The target is a DUF424 domain-containing protein from a Thermoprotei archaeon: MKNMCYVKVHEVRGEVVVSICDADLLGKKFKQGNIVIDFSSSFFGGKLMEIDQALALLEAATIASLFGENVINRAIEKGLLSKDAPIKVAGIPHVQLIR

The starting binder is an antibody Fv: VH: QVQLVQSGAEVKKPGSSVKVSCKASGGTFSALVTSWVRQAPGQGLEWMGWIFPLFGITNYAQKFQGRVIITADESSNTAYMELNSLKSEDTAVYYCAKEKIIRLKGGLPLPIPAFGIWGQGTMVTVSS VL: DIVLTQTPLSLPVSLGDQASISCRSSQSLLHSNGNTYLHWYLQKPGQSPKLLIYKVSNRDSGVPDRFSGSGSGTDFTLKISRVEAEDLGVYFCSQVDELGTYTFGAGTKLELK

Predicted complex (target, then binder):
């Protein structure tokens, strides 16, 4: 489901962190070089929703972590990120936002 | 006014280990990468590795792979660097550093992979 | 790992001189996202390094406009238009690759003649 993502809200030392990852990443591990990322349900599992709904939540977040081609490309299309903002973590597109 | 405060100087014997701490005051700890960089007396800067605490991800320079362990304690905003099997050539000042946050045109602030804030350094001397 | 070669290793100057420091990489530093993560740091005697220039040409907050950075691909330059006493110290370039691995140049010591 290319228009779907998982959204999880975390509280970390009084900060509200919103993680958003492409739906097809959940439950998978990726490795590149020495870097491993695990899209585990315990950290990334949350509400399944349409990407546009998830991106609307960014207005309330103090920290947002975006993973995946579909989430990030849509955020760029909506003018929330510039094209040069994403990096890759174990080959997966990623942006960290810190309001 | 984010500051990085490191633990004090240490004198160690060859074959032992050292664990240096780096406490962040203010700002976001878990959502930013913390790097460790060392400098032997009269020498240049040498990157050792980094940790991304929020995701539990580490990356180590190949030279230190197998000897360095970088960890973080989110409850205390503290990163740690442990270097094992110390040799005299490990005598150096050890720095922690955090990513710089910038604002791109029309976007929200984000970190870039540059060392914007540095700790004061921790001298580790390895001698018999 | 990407090697950064700085020249010169020592740069004697008089105050008021222009200074130019080169950093050359063993391969292109153009990142797949279009950025070039080539940075410059100054380490004054007895101090921690401080960021001067990030992403080739952007001055960090509080860095005087007499510092400028330029370059692309594999060739980069830091220039100081009029050296002041506070500019003395060791200058390092650095980069990060697509895998998140950092390297530094060996440093250029800016010192009085």
């Amino acid at each position: 489901m290319k228009n779907m993502c998982y959204v999880k809200v975390h509280e970390v030392r009084g900060e509200v962190v919103v993680s958003i990852c492409d739906a097809d990443l959940l439950g998978k591990k990726f490795k590149q070089g020495n870097i491993v990322i695990d899209f585990s349900s315990s950290f990334f599992g949350g509400k399944l929703m349409e990407i546009d709904q998830a991106l609307a939540l960014l207005e309330a977040a103090t920290i947002a972590s975006l993973f995946g081609e579909n989430v990030i490309n849509r955020a760029i299309e909506k003018g929330l990120l510039s094209k040069d903002a994403p990096i890759k973590v174990a080959g997966i597109p990623h942006v960290q936002l810190i309001r | 006014q984010v500051q990085l405060v490191q633990s004090g100087a240490e004198v160690k014997k060859p074959g032992s280990s050292v664990k240096v701490s780096c406490k962040a005051s203010g700002g976001t700890f878990s959502a930013l990468v913390t790097s460790w960089v060392r400098q032997a007396p009269g020498q240049g800067l040498e990157w050792m590795g980094w940790i991304f605490p929020l995701f539990g991800i580490t990356n180590y320079a190949q030279k230190f792979q197998g000897r360095v362990i970088i960890t973080a304690d989110e409850s205390s905003n503290t990163a740690y660097m442990e270097l094992n099997s110390l040799k005299s050539e490990d005598t150096a000042v050890y720095y922690c550093a955090k990513e710089k946050i910038i604002r791109l045109k029309g976007g929200l602030p984000l970190p870039i992979p540059a060392f914007g804030i540095w700790g004061q350094g921790t001298m580790v001397t390895v001698s018999s | 790992d990407i090697v950064l070669t700085q020249t010169p290793l020592s740069l004697p100057v008089s105050l008021g001189d222009q200074a130019s420091i080169s950093c050359r990489s063993s391969q292109s530093l153009l990142h797949s996202n279009g950025n070039t993560y080539l940075h410059w740091y100054l380490q004054k005697p007895g101090q921690s390094p401080k960021l001067l220039i990030y992403k080739v040409s952007n001055r960090d907050s509080g860095v005087p406009d007499r510092f400028s950075g330029s370059g692309s691909g594999t060739d980069f330059t830091l220039k100081i238009s009029r050296v002041e006493a506070e500019d003395l110290g060791v200058y390092f370039c650095s980069q990060v690759d697509e895998l998140g691995t950092y390297t530094f140049g060996a440093g250029t010591k800016l010192e009085l003649k």

Antibody residues are marked HC (heavy chain) or LC (light chain) and numbered sequentially along each chain. Unmarked residues are the target's. At the starting site, CDR-H2 covers a hydrophobic patch including I35, I37, F43, F44 and F67. CDR-H1 rests on I63 and I98, CDR-H3 follows Q96 to R99, and CDR-L1 meets the loop around D84.

All structures and effects on binding here are a structure prediction model's presumably sensible guesses, and none is measured. Each design modifies the parent sequence, the best so far, and only improvements are carried forward.

What happens with HC L110E, which replaces a CDR-H3 leucine lying against A85?

Prediction: Modelled affinity falls sharply, and the antibody has no reliable pose. Glutamate may be costly to bury here, particularly near the negatively charged D84.

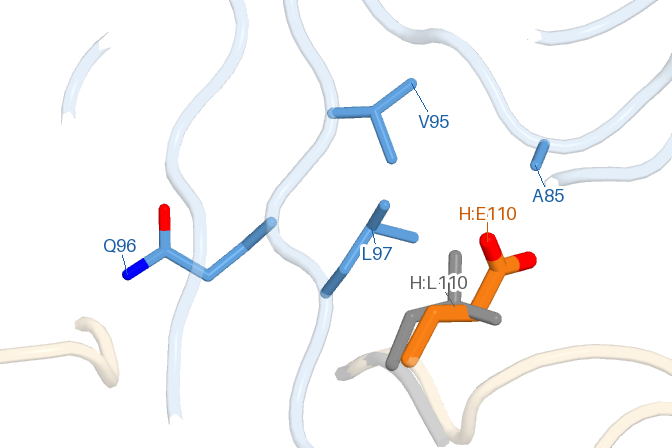
HC L110E near A85, Q96 and L97, with the old side chain gray, the new one orange and target residues blue. Throughout, dashed lines are the polar contacts of just the one model drawn; the description keeps to bonds found in a majority of the models.

HC P111 in CDR-H3 rests on Q96 and I98. How does HC P111S fare?

Prediction: The modelled interface deteriorates severely, leaving the binding mode uncertain. Proline restricts the backbone, so serine probably loosens the loop while also offering less nonpolar surface.

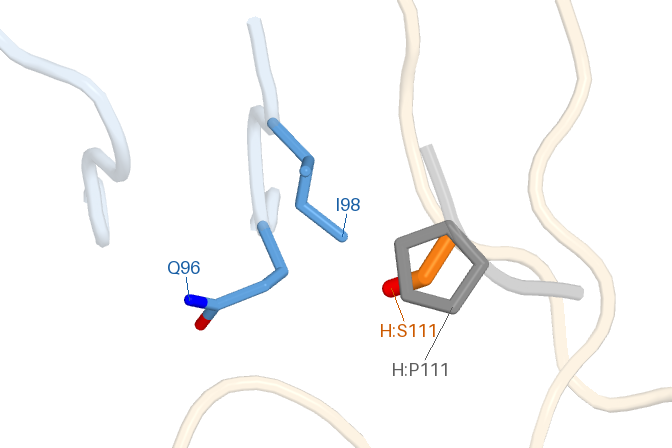
HC P111S beside Q96 and I98.

In CDR-H2, HC I57 contacts I37. What does HC I57M do?

Prediction: Expected affinity decreases. Methionine touches V89 instead, and LC N33 loses its hydrogen bond to the D84 backbone. A compact, beta-branched side chain may fit I37 better than a long, flexible one.

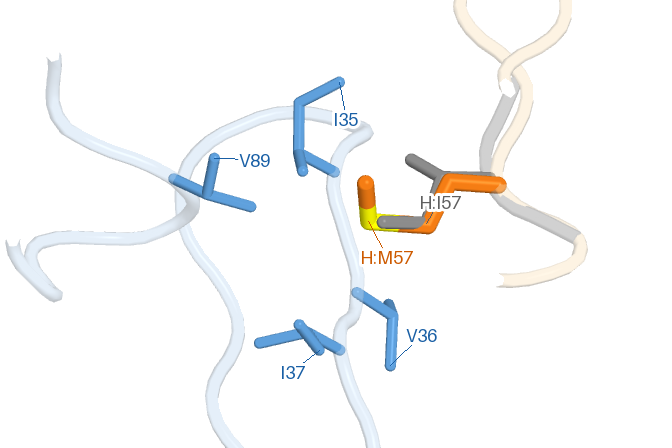
HC I57M with I35, I37 and V89.

HC S30 grazes V12, HC A31 touches I63 and hydrogen-bonds through its backbone to Q96, and HC F55 nestles among F43, F44, S65 and F67. What follows from HC S30L/A31F/F55W, spanning CDR-H1 and CDR-H2?

Prediction: Computed affinity is much lower, and no dependable complex emerges. All three side chains grow, which suggests crowding, but no single substitution can be blamed.

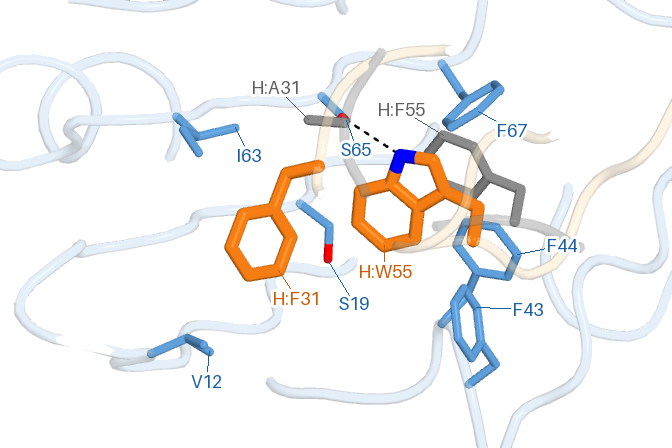
HC A31F/F55W among F43, F44, I63 and F67.

Can glutamine stand in for the CDR-H3 proline against Q96 and I98, as HC P111Q?

Prediction: Modelled affinity drops steeply, with no trustworthy pose. Both a short and a longer polar residue fare badly, which points to a need for the proline ring itself.

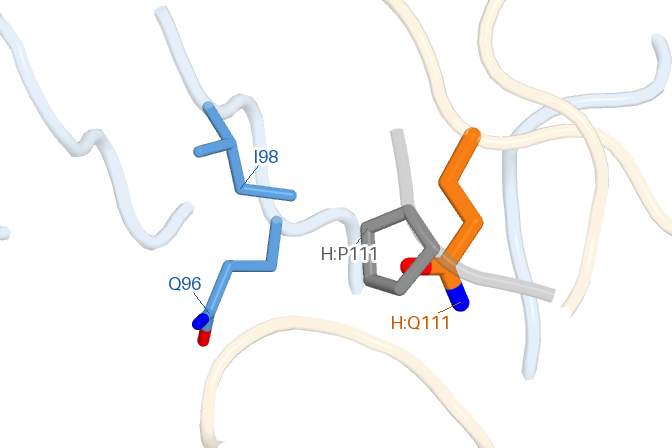
HC P111Q beside Q96 and I98.

LC N33 in CDR-L1 leans on D84 and hydrogen-bonds to the backbone of D84 and P86. What is the effect of LC N33H?

Prediction: The modelled interface deteriorates. Histidine lies against P86 and K88 without those bonds. Elsewhere, LC S32 hydrogen-bonds to K88, LC K55 forms a salt bridge with D84, and HC L104 reaches S82. These gains apparently do not make up for the asparagine's fit to the target backbone.

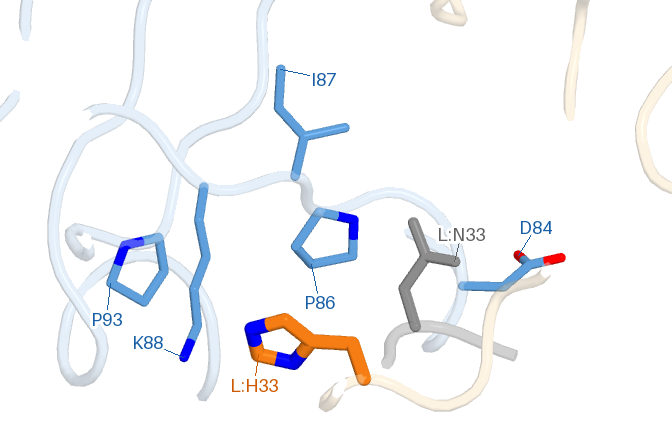
LC N33H with D84, P86 and K88.

HC T28 in CDR-H1 sits against I63. Does removing its methyl group with HC T28S matter?

Prediction: Expected affinity is about the same. Serine only brushes I63 and I98, so the threonine contact seems to contribute little.

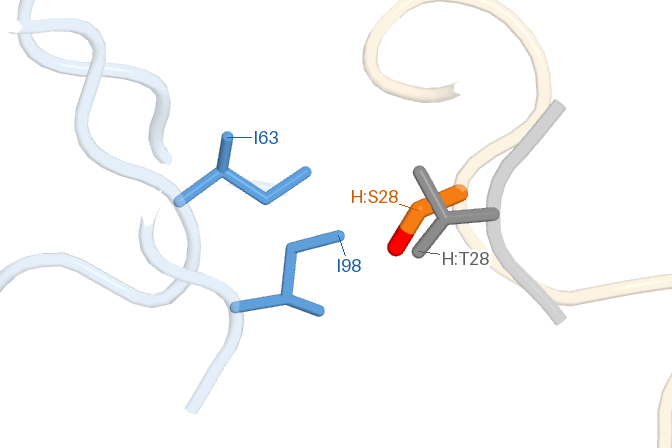
HC T28S near I63 and I98.

In CDR-H2, HC F52 touches Q96, HC F55 the patch around F43, and HC I57 the side of I37. How does HC F52H/F55M/I57K compare?

Prediction: The modelled interface deteriorates greatly, and the antibody cannot be placed with confidence. Adding polarity and charge beside a hydrophobic surface is a plausible cause, though the individual effects are unresolved.

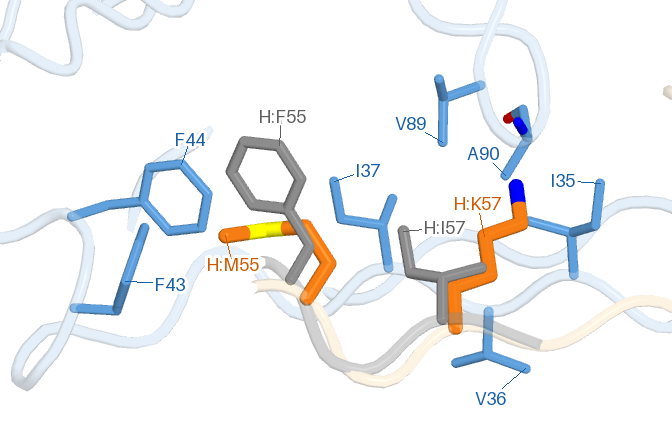
HC F55M/I57K laid onto the parent's pose, with I37, F43, F44 and V89.

HC N59 in CDR-H2 contacts I35, HC G107 in CDR-H3 skims L80, and LC N35 in CDR-L1 touches D84 and hydrogen-bonds to its backbone. What comes of HC N59I/G107F with LC N35H?

Prediction: Computed affinity is far lower, with no settled pose. Losing glycine's backbone freedom or the asparagine's hydrogen bond could contribute, but this design cannot separate the causes.

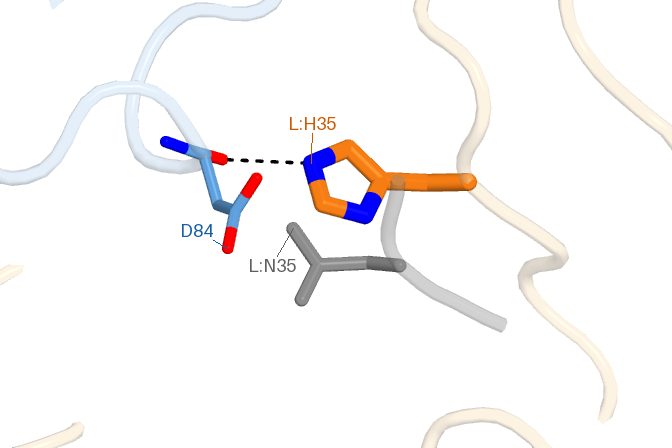
LC N35H beside D84.

What if the CDR-H3 leucine on A85 becomes aromatic, as HC L110Y?

Prediction: Modelled affinity increases, and this design becomes the parent sequence. Tyrosine covers S82 as well as A85, HC F52 reaches H94, and HC L108 gains a backbone hydrogen bond with L80. The broader ring may seat the loop better, outweighing the loss of the HC P111 contact with I98 and the LC N33 bond to D84.

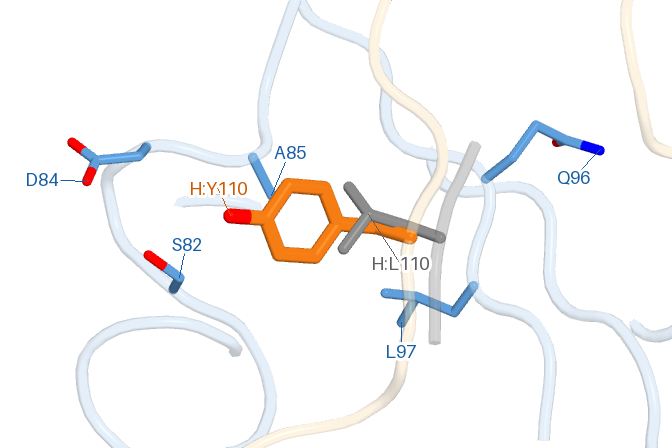
HC L110Y with S82, D84 and A85.

Within CDR-H3, HC L104 now grazes S82. HC L108 touches L97 and R99 and bonds to the L80 backbone, while HC P109 rests on I98 and shares a backbone hydrogen bond with it. What does HC L104N/L108F/P109W bring?

Prediction: The modelled interface improves, and all three substitutions join the parent sequence. HC N104 hydrogen-bonds to the backbone of L80 and S82, HC F108 spreads over L58, A61, L97, I98 and R99, and HC W109 keeps the backbone bond with I98. Backbone hydrogen bonds also link HC E74 to R13 and HC G106 to R99, while LC N35 loses its bond to D84. Wider hydrophobic coverage and polar anchoring probably help, but the credit belongs to the set.

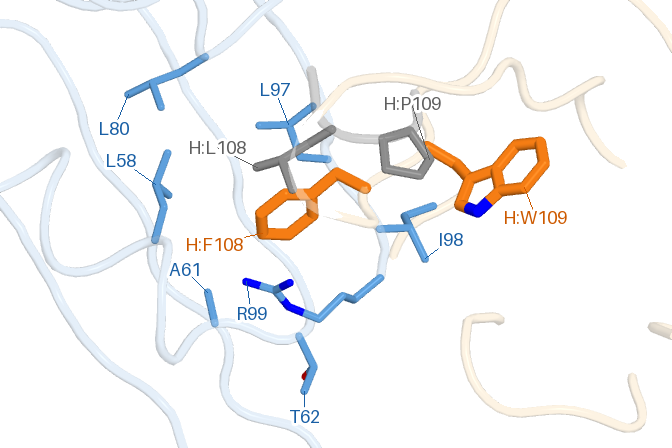
HC L108F/P109W among L58, A61, L97, I98 and R99.

LC L99 in CDR-L3 lies against Q32. How does the smaller, more polar side chain of LC L99T do?

Prediction: Expected affinity hardly changes. Threonine makes only glancing contact with Q32 and I35, suggesting that this position bears little load.

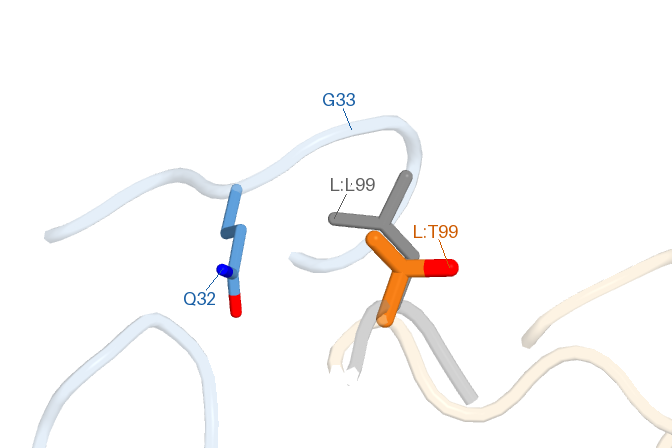
LC L99T near Q32 and G33.

HC F55 sits in the patch around F43, HC G106 bonds through its backbone to R99, and HC Y110 covers S82 and A85. Where does HC F55I/G106S/Y110R lead?

Prediction: Modelled affinity stays roughly level, so the parent sequence is retained. HC I55 touches I37, F43 and F67, HC S106 lacks the R99 bond, and HC R110 keeps A85 while forming a salt bridge with D84. Neighbouring contacts shift too, and gains may offset losses. The salt bridge fits the idea that D84 disfavors glutamate at HC 110.

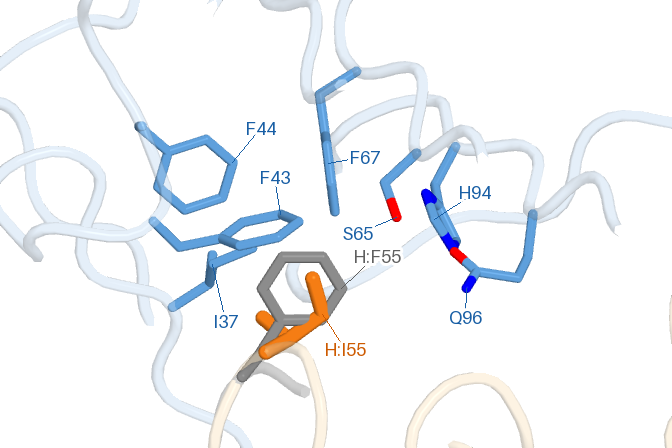
HC F55I with I37, F43, F44 and F67.

HC G27 in CDR-H1 skims E15. In CDR-L3, LC L99 touches Q32 and LC G100 has no consistent partner. What about HC G27P with LC L99I/G100V?

Prediction: Computed affinity is essentially unchanged. Proline still skims E15, isoleucine keeps Q32, and valine just reaches K88. LC N35 regains its D84 bond as HC E74 loses its bond to R13. The substituted positions appear peripheral.

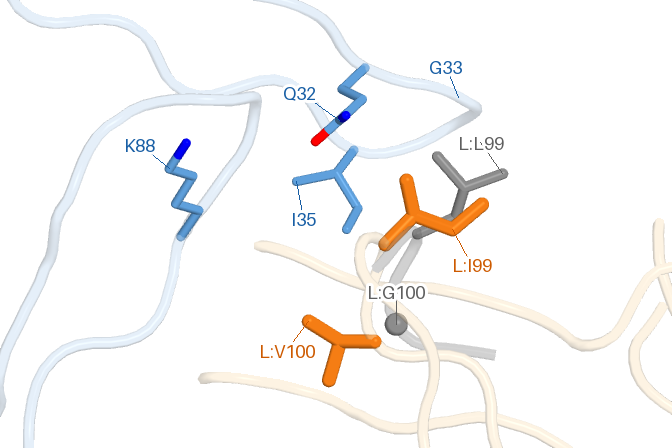
LC L99I/G100V near Q32, I35 and K88.

What happens when HC I57V shortens the CDR-H2 isoleucine resting on I37?

Prediction: Expected affinity holds about steady. Valine keeps the I37 contact amid small shifts elsewhere. Unlike methionine, it shares isoleucine's beta branch, which may be why it is tolerated.

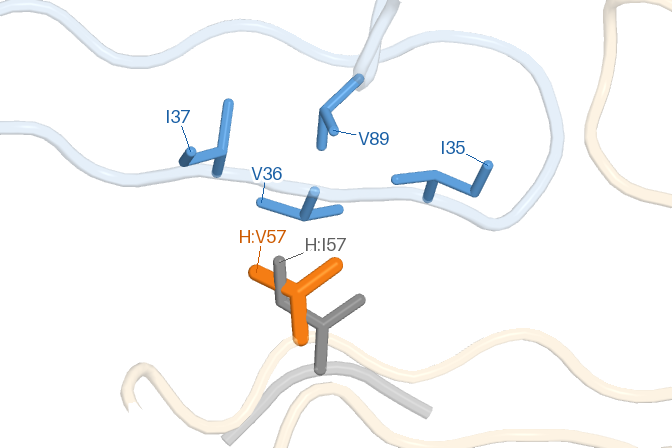
HC I57V with I35, I37 and V89.

HC L32 in CDR-H1 contacts I98. Does the ring introduced by HC L32F suit this spot?

Prediction: Modelled affinity is lower. Phenylalanine still touches I98, HC F108 loses A61, HC N104 gains L81, and LC N35 recovers its D84 bond. These contacts do not clearly explain the decline.

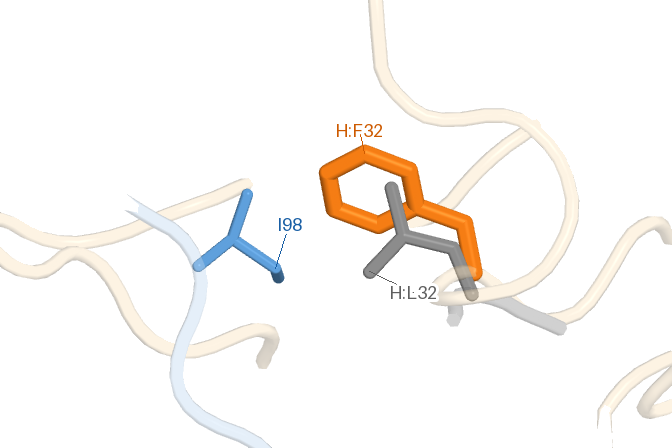
HC L32F beside I98.

HC L54 in CDR-H2 leans on F43. What results from HC L54Y?

Prediction: Computed affinity is much the same. Tyrosine reaches V12 and V17 as well as F43, and HC I101 touches I98. There seems to be room for a ring, though the extra contacts bring no clear advantage.

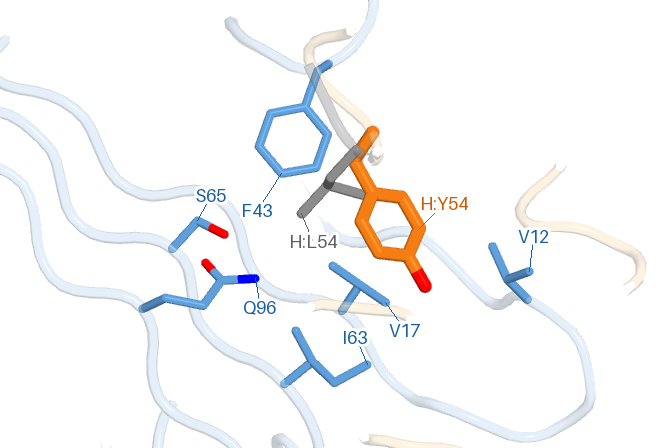
HC L54Y with V12, V17 and F43.

The best design carries HC L104N/L108F/P109W/L110Y, with a confidently modelled interface and far higher predicted affinity than the start: VH: QVQLVQSGAEVKKPGSSVKVSCKASGGTFSALVTSWVRQAPGQGLEWMGWIFPLFGITNYAQKFQGRVIITADESSNTAYMELNSLKSEDTAVYYCAKEKIIRNKGGFWYPIPAFGIWGQGTMVTVSS VL: DIVLTQTPLSLPVSLGDQASISCRSSQSLLHSNGNTYLHWYLQKPGQSPKLLIYKVSNRDSGVPDRFSGSGSGTDFTLKISRVEAEDLGVYFCSQVDELGTYTFGAGTKLELK

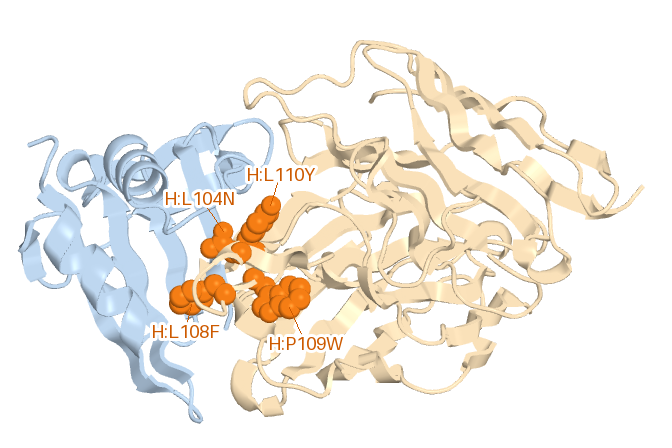
The final complex, with the target pale blue, the antibody pale orange and side chains that differ from the start as orange spheres.

The predictions favor a CDR-H3 that pairs with the target backbone at I98 and covers the surface beside it. Tyrosine suits HC 110, over S82 and A85, and proline suits HC 111. Asparagine at HC 104, bonding to the L80 and S82 backbone, is favored as a set with phenylalanine at HC 108, reaching L58 and L97, and tryptophan at HC 109.

They also favor a hydrophobic CDR-H2, with phenylalanine at HC 55 (isoleucine is tolerated in one combination) and isoleucine or valine at HC 57. Leucine is preferred at HC 32 and asparagine at LC 33, while HC 28, HC 54 and LC 99 allow some variation. The substitutions to avoid, by these predictions, are glutamate at HC 110, polar replacements for HC P111, methionine at HC 57, and combinations that add bulk across CDR-H1 and CDR-H2 or polarity and charge against the hydrophobic patch.